Interviewer: The target is the TrkA-C domain protein from Methanomicrobiaceae.

Target sequence: MPGIGTKYELDTEKGDRVSIIYMEGEGVQLYVRSGSGDYCSADLTPPEARRIGNVLTGAILETDEEEICMVFSSFADLKVKMHTFKLGDRTSGKTIGDLNIRSSTGVTVVAVSRKGQSIFNPSPSFRFETNDSVLVIGNAEQMKRFEEEFVR

Starting minibinder sequence: GKRKIELHFVFEEQEPGRVRVRITDEKGKTRVITLKAKEGFEIKDPDDIAELVLENWNDIQQTIREMLQ

The two are predicted to dock like this:
Amino acid sequence: MPGIGTKYELDTEKGDRVSIIYMEGEGVQLYVRSGSGDYCSADLTPPEARRIGNVLTGAILETDEEEICMVFSSFADLKVKMHTFKLGDRTSGKTIGDLNIRSSTGVTVVAVSRKGQSIFNPSPSFRFETNDSVLVIGNAEQMKRFEEEFVR
Amino acid sequence: GKRKIELHFVFEEQEPGRVRVRITDEKGKTRVITLKAKEGFEIKDPDDIAELVLENWNDIQQTIREMLQ
Repeated sequence: MPGIGTKYELDTEKGDRVSIIYMEGEGVQLYVRSGSGDYCSADLTPPEARRIGNVLTGAILETDEEEICMVFSSFADLKVKMHTFKLGDRTSGKTIGDLNIRSSTGVTVVAVSRKGQSIFNPSPSFRFETNDSVLVIGNAEQMKRFEEEFVR
Repeated sequence: GKRKIELHFVFEEQEPGRVRVRITDEKGKTRVITLKAKEGFEIKDPDDIAELVLENWNDIQQTIREMLQ
């Protein structure tokens, strides 16, 4: 059939089947069959497929037992850190714009994770809630200022 | 509190459309992966790194998860 992409199928241990058809440039088609029943399907745009993939794999930058910091080295010996922080009451109800995070610390908010959903490149109007996890990028001094001003 | 883990990303090779990165944990465990990048991509500031990471988020997450097992 014209336009058919790569197909991936999975039979789950509980007897269900998940089929994914990747259509180059058009996103994915997701099919789910529970047991011996009929298939249910959904068409996902590339952003929707990415969002679902993030939910299915979960946040790996922070677990119940570990806090993960990514340190990047470049050609010019530039040391850049990406770090996830869990936000509390101090930022709750305020937007990225209200807090002037970039101008006051130099740190850039790259993503926010809330209840397993990640929002990438959030707008200045994004409003924080308690227990949001925020992925930020900056150097060590900028990261320290961010943590002192907005995390603690 | 939580146990803190640092992962070091070292960019090794850059070809048109691809960036090779070595990821090393504090115990010396290493993984090498290839990230997708636009042709002409160059790391000049932290925003470039953020762009690369976001474009490859699922692959990076999967690699980190595997390294931490």

Designer: Every structure and binding effect here is computed, and none is measured.

Interviewer: The first trial swaps the binder's alanine 50 to aspartate and valine 53 to alanine. Which way does affinity shift?

Designer: Downward; predicted affinity drops sharply, and the model finds no convincing bound arrangement. Both positions sit on the binder's helix, where Ala50 touches the target's Val110 and Ile137, and Val53 its Phe72 and Met82. Burying a charge and shrinking a side chain could each spoil this greasy patch. The starting design remains the running best.

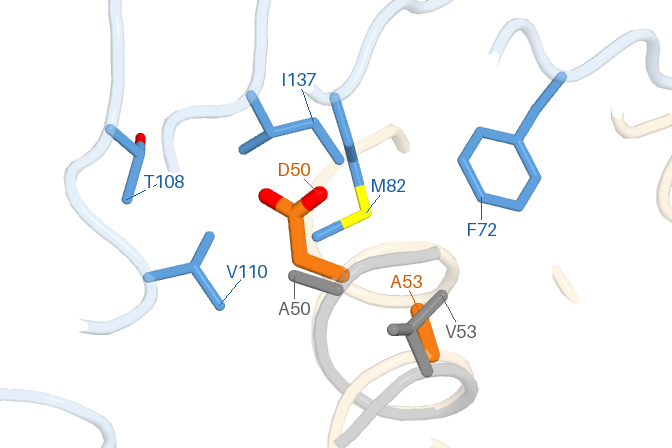
Alanine 50 to aspartate and valine 53 to alanine, overlaid on the earlier pose, with old side chains gray, new ones orange and target residues, including Phe72, Met82, Val110 and Ile137, blue. Throughout, dashed lines are the polar contacts of just the one model drawn; the discussion ignores those that don't recur across predictions.

Interviewer: What is the impact of glutamate 6 to valine with proline 46 to glutamine?

Designer: Predicted binding strength increases. Pro46, on the helix, rested against the target's Val80 and Ile137. Gln46 stays against Ile137, and hydrogen bonds to the target's Thr108 and the backbone of Gly106 and Ile137. Binder Asp47 also gains a bond to Thr108. On the first strand, Val6 only grazes the target's Cys69 and Val71, where Glu6 leaned on Val71. The new polar contacts are the likelier cause, though neither swap is tried alone. Both enter the running best.

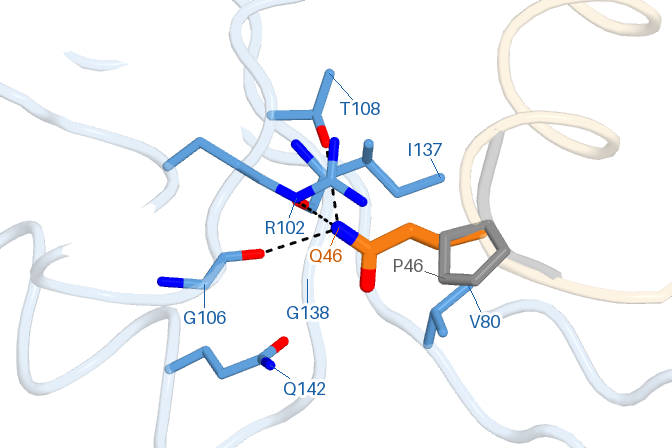
Proline 46 to glutamine, with target Val80, Gly106, Thr108 and Ile137.

Interviewer: Could aspartate 47 to tyrosine give a tighter hold?

Designer: No, the predicted hold is looser. Asp47 forms a salt bridge with the target's Arg102 as well as that bond to Thr108. Tyrosine merely lies against Arg102, and neighboring binder Gln46 loses hydrogen bonds too. A small acid seems to suit this polar spot better than a neutral ring, so Asp47 stays.

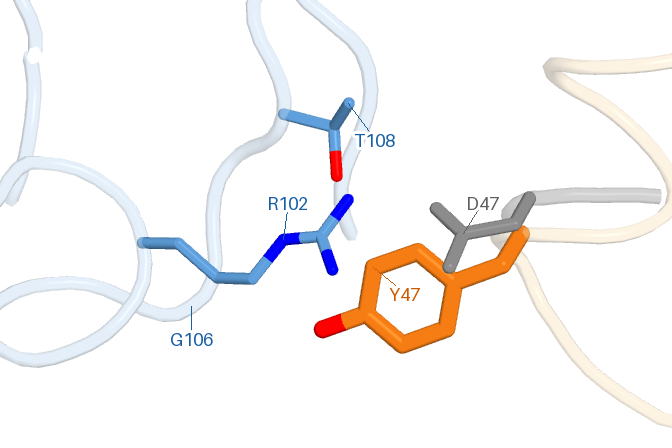
Aspartate 47 to tyrosine, with target Arg102 and Thr108.

Interviewer: With isoleucine 5 to arginine and aspartate 47 to proline, is the binder stronger or weaker?

Designer: Much weaker in the prediction, with no reliable placement on the target. Ile5 belongs to the binder's first strand, pairing backbone to backbone with the target's Glu67 and Cys69 and resting on Glu66. Arginine could in principle keep that pairing, while proline cannot replace the salt bridge and may strain the helix. The blame cannot be divided, and neither is kept.

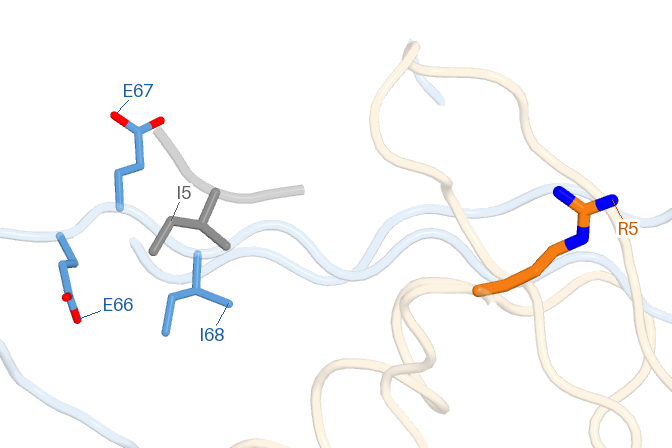
Isoleucine 5 to arginine, overlaid on the earlier pose, with target Glu66, Glu67 and Ile68.

Interviewer: Do asparagine 58 to lysine and glutamine 61 to glutamate push affinity up or down?

Designer: Down, by prediction, so both are dropped. On the helix, Asn58 brushed the target's Thr57, while lysine finds no lasting partner. Gln61 lay against the target's Leu61, but glutamate only skims it, Gly58 and Ala59. An acid may be unwelcome beside this nonpolar stretch, though either swap could be responsible.

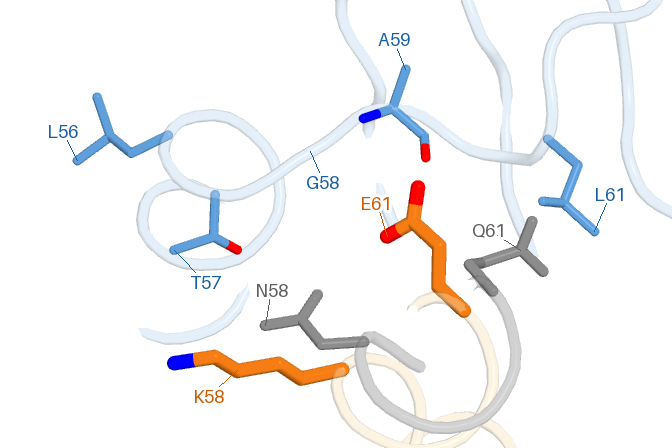
Asparagine 58 to lysine and glutamine 61 to glutamate, with target Thr57, Gly58, Ala59 and Leu61.

Interviewer: Which way does valine 53 to tyrosine move affinity?

Designer: Upward; predicted affinity rises a great deal. Tyrosine keeps valine's contacts with the target's Phe72 and Met82 and also reaches Met70. Methionine's flexible, sulfur-bearing side chain fits well against aromatic rings, and the larger residue probably fills space that valine left empty. This swap stands alone, so it earns the credit and joins the running best.

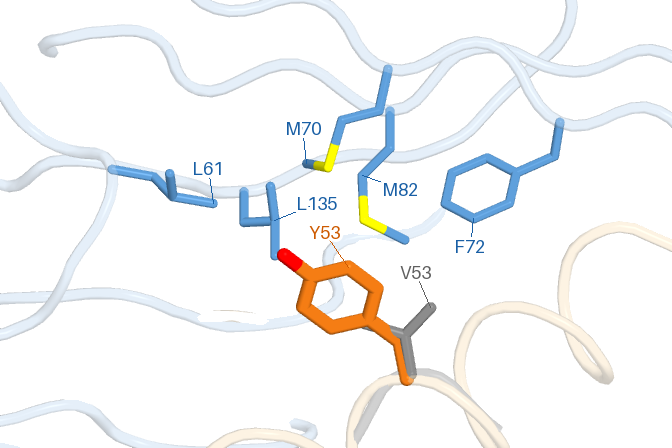
Valine 53 to tyrosine, with the old binder overlaid on the new pose, beside target Met70, Phe72 and Met82.

Interviewer: What do phenylalanine 11 to leucine and glutamine 61 to arginine do to binding?

Designer: Its predicted strength increases. On the first strand, Phe11 touched the target's Phe72 and Ser74 and paired with the Ser73 backbone; leucine trades these for Phe75. Arg61 keeps the contact with target Leu61 and adds Thr57, plausibly through its long hydrocarbon stem. Either could explain the gain, and both go into the running best.

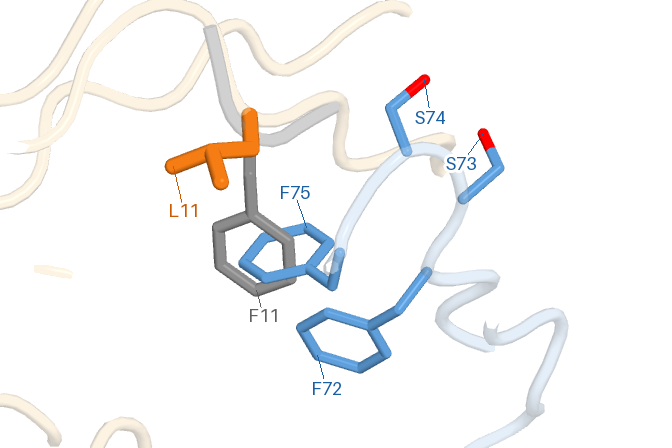
Phenylalanine 11 to leucine, with target Phe72, Ser73, Ser74 and Phe75.

Interviewer: Could tyrosine 53 to leucine with leucine 54 to glutamine tighten the hold?

Designer: No, the modelled hold is far looser, and the binder shifts position. In the running best, Tyr53 touches the target's Met70, Met82 and Leu135 and hydrogen bonds to its Ala59 backbone. Leucine keeps only Met70 of those, turning to Val110 and Ile137. Next door on the helix, Gln54 gives up the target's Phe120 and bonds to Asn121. That bond apparently cannot repay the lost contacts, and both swaps are discarded.

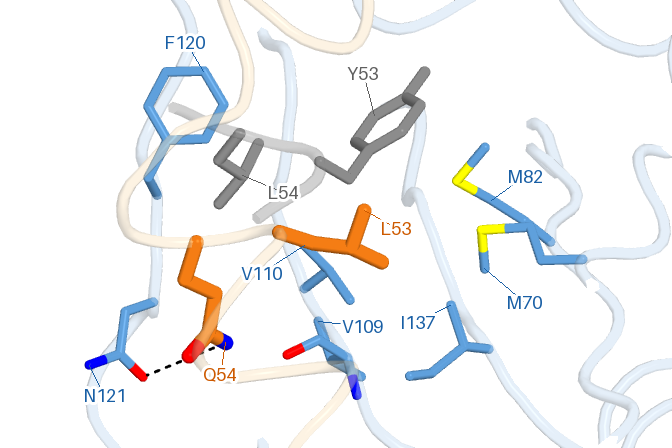
Tyrosine 53 to leucine and leucine 54 to glutamine, with target Met70, Met82, Val110, Phe120 and Asn121.

Interviewer: Would valine 6 to glutamine and asparagine 58 to tyrosine make a stronger or weaker binder?

Designer: Neither; the prediction is comparable to before. Gln6 rests on the target's Val71, which valine only grazed. Asn58 now has a backbone hydrogen bond to the target's Asn54, whereas Tyr58 makes no persistent contact. Both side chains seem peripheral, and the running best stands.

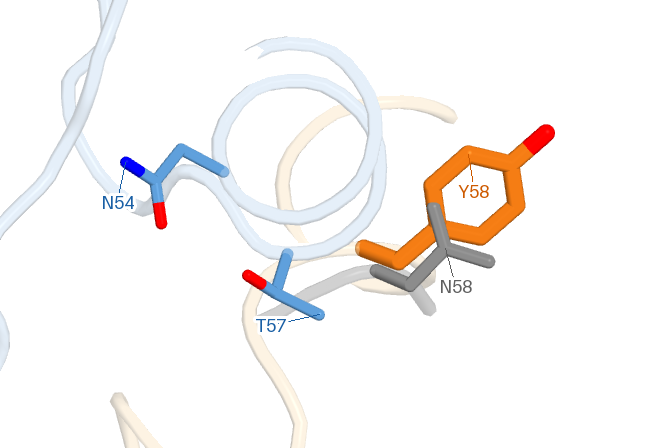
Asparagine 58 to tyrosine, with target Asn54 and Thr57.

Interviewer: What is your view of phenylalanine 9 to tyrosine with tyrosine 53 to aspartate: up or down?

Designer: Far down in predicted affinity, with no trustworthy complex. Phe9, on the first strand, nestles among the target's Met70, Phe72 and Phe75, and Tyr53 shares Met70. Adding a hydroxyl at one position and a charge at the other probably disrupts this hydrophobic core. Neither is kept.

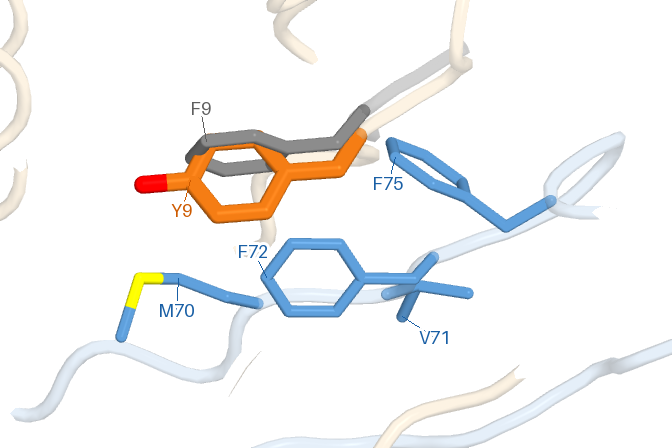
Phenylalanine 9 to tyrosine, overlaid on the earlier pose, with target Met70, Phe72 and Phe75.

Interviewer: In which direction do valine 10 to leucine and tryptophan 57 to arginine send affinity?

Designer: Downward; it likely drops steeply, and the binder moves on the target. Trp57, on the helix, covers the target's Asn54 and its loop from Gly58 to Leu61, hydrogen bonding to Thr57 and the Gly58 backbone. Arginine bonds to the loop's backbone and touches the target's Ala59 and Phe120, but covers less. Strand position 10 hardly meets the target either way. Losing the ring is a tempting but unproven explanation, and both swaps are dropped.

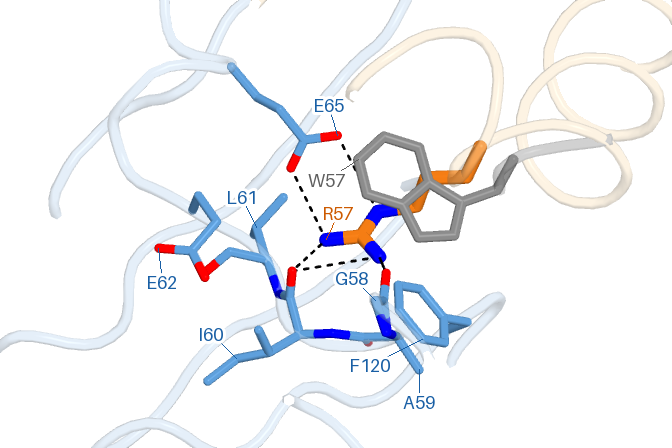
Tryptophan 57 to arginine, with target Gly58, Ala59, Ile60, Leu61 and Phe120.

Interviewer: What effect does lysine 36 to proline have?

Designer: Predicted binding strength is essentially unaffected. Lys36, on the third strand, sits near the target's Arg50, another positive charge. Proline removes that pairing and only brushes Arg50. Any repulsion seems minor, and the running best keeps lysine.

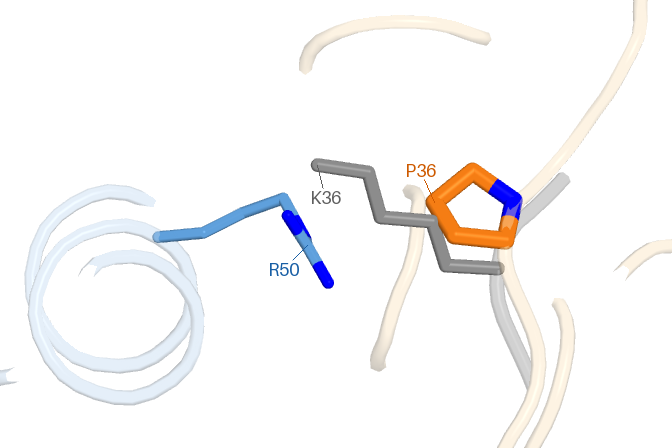
Lysine 36 to proline, with target Arg50.

Interviewer: Could aspartate 47 to methionine strengthen the hold?

Designer: No, a far looser hold is predicted, without any dependable bound structure. Methionine can neither pair with the charge of target Arg102 nor match aspartate's bond to Thr108. Together with the tyrosine result, this suggests the acid itself matters, so it stays.

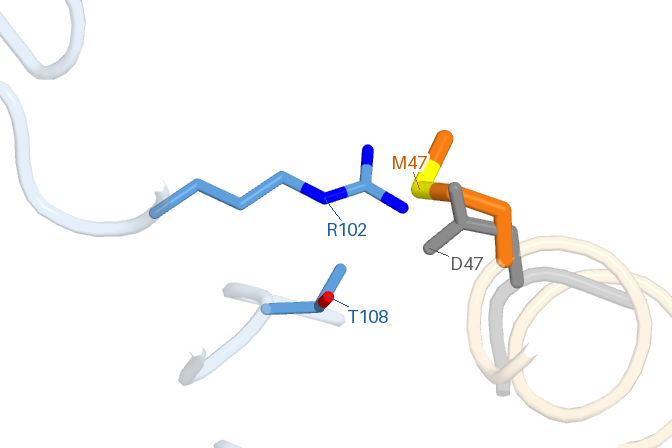
Aspartate 47 to methionine, with target Arg102 and Thr108.

Interviewer: Is the binder stronger or weaker with leucine 7 to isoleucine and tryptophan 57 to arginine?

Designer: Neither; it is predicted to be comparable. Ile7 preserves the strand's backbone bonds to the target's Cys69 and Val71. Arg57 loses tryptophan's loop contacts and rests only on target Phe120. The contacts don't explain why that costs so little here, but evidently the ring is not always required. The running best is unchanged.

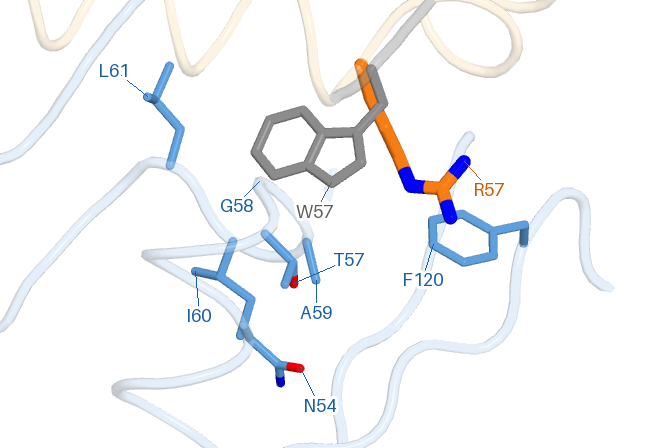
Tryptophan 57 to arginine, with the target's Thr57 to Leu61 stretch and Phe120.

Interviewer: Does lysine 36 to proline with tryptophan 57 to arginine push affinity up or down?

Designer: Down, and by a lot in the prediction, so neither is adopted. Pro36 has no stable contact, and Arg57 again trades the target's loop for Phe120. Proline alone was neutral, which casts suspicion on arginine or the combination. Yet arginine made the same contact in the previous trial without a penalty, so the contacts leave this unexplained.

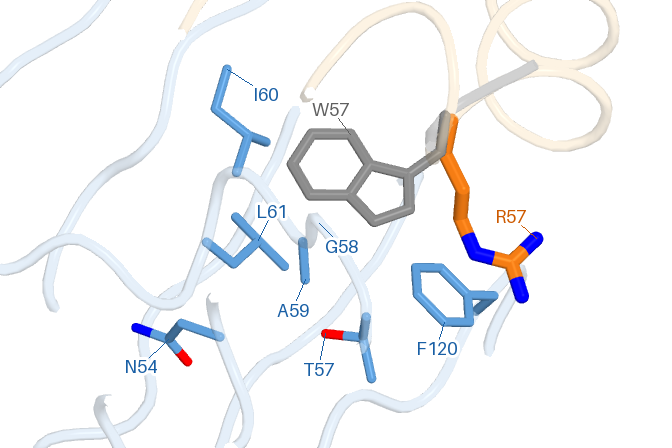
Tryptophan 57 to arginine, with target Asn54, Gly58, Leu61 and Phe120.

Interviewer: Where do lysine 4 to arginine and phenylalanine 9 to tyrosine take affinity?

Designer: Downward; a large drop is predicted. On the first strand, Arg4 forms a salt bridge with the target's Glu67, which lysine simply touched. Tyr9 keeps its backbone pairing and the target's Met70 and Phe72, but loses Phe75. Both trials containing Tyr9 fare badly, suggesting its hydroxyl fits poorly, although it is never tried alone. Both swaps are left out.

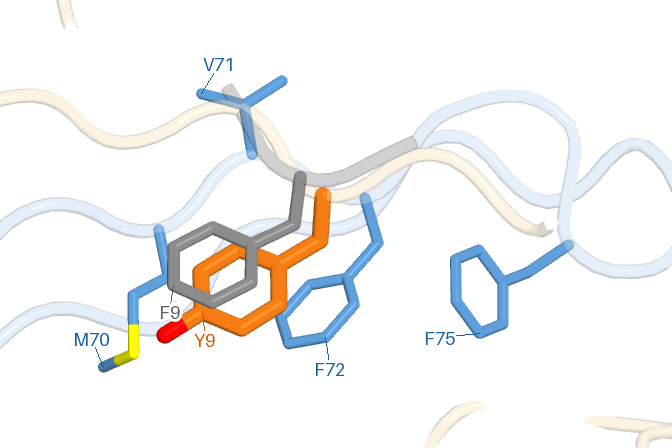
Phenylalanine 9 to tyrosine, with target Met70, Val71, Phe72 and Phe75.

Interviewer: What is the impact of leucine 54 to phenylalanine with glutamate 55 to isoleucine?

Designer: Predicted binding strength decreases greatly. Phe54 retains the target's Val110 and Phe120 and adds Asn121, but loses leucine's backbone bond to target Asn54. Ile55 abandons the salt bridge and backbone bond that Glu55 made with the target's Arg50. Lost charge pairing, crowding by the ring, or both could be at fault. Neither is carried forward.

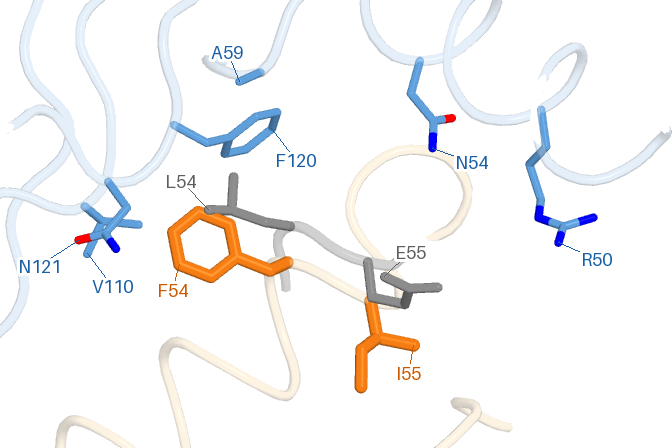
Leucine 54 to phenylalanine and glutamate 55 to isoleucine, with target Arg50, Asn54, Val110 and Phe120.

Interviewer: Could leucine 7 to isoleucine alone give a tighter hold?

Designer: No, the predicted hold stays similar. Either residue meets the target's Cys69 and Val71 through backbone hydrogen bonds, which a similar side chain should leave intact. The running best keeps leucine.

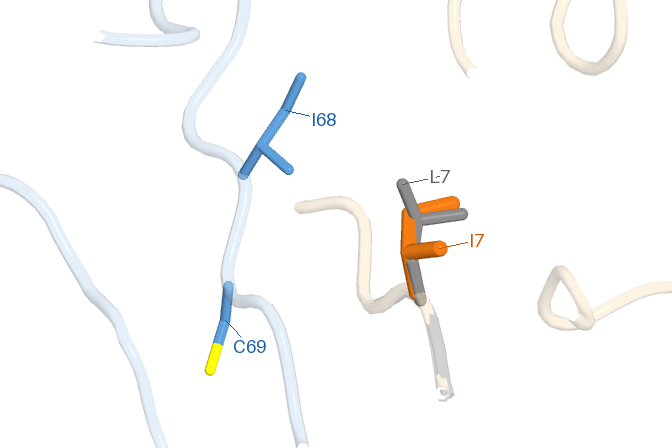
Leucine 7 to isoleucine, with target Ile68 and Cys69.

Interviewer: Which design is best overall?

Designer: The one carrying Val6, Leu11, Gln46, Tyr53 and Arg61. It is predicted to bind far better than the start, with a confidently modelled interface.

Final sequence: GKRKIVLHFVLEEQEPGRVRVRITDEKGKTRVITLKAKEGFEIKDQDDIAELYLENWNDIRQTIREMLQ

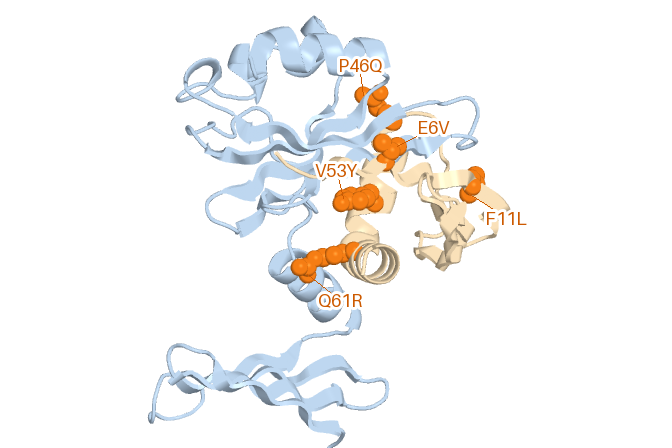
The whole final complex, with the target pale blue, the binder pale orange and side chains that differ from the start as orange spheres.

Interviewer: What does this target want from a binder?

Designer: The predictions favor a strand that pairs with the target from Glu65 to Ser73, using the backbone of binder positions 3, 5, 7 and 9, beside a helix covering the hydrophobic patch. On the binder, they favor nonpolar Phe9 and Leu11 near the target's Phe75, small Ala50 and aliphatic Leu54 against its Val110, and above all a large aromatic, Tyr53, against its Met70 and Met82.

Around that core, they favor Asp47 facing target Arg102 and, with less certainty, Gln46 bonding to target Thr108, Glu55 facing target Arg50, and Arg61 along target Leu61. Trp57 is the safer choice over the target's loop, though the evidence is mixed. Binder positions 6, 7, 36 and 58 look more forgiving.

The clearest thing to avoid is losing the acid at 47. The paired swaps also argue against charges at 50 or 53, a smaller residue at 53, a hydroxyl at 9, and a polar or bulkier residue at 54.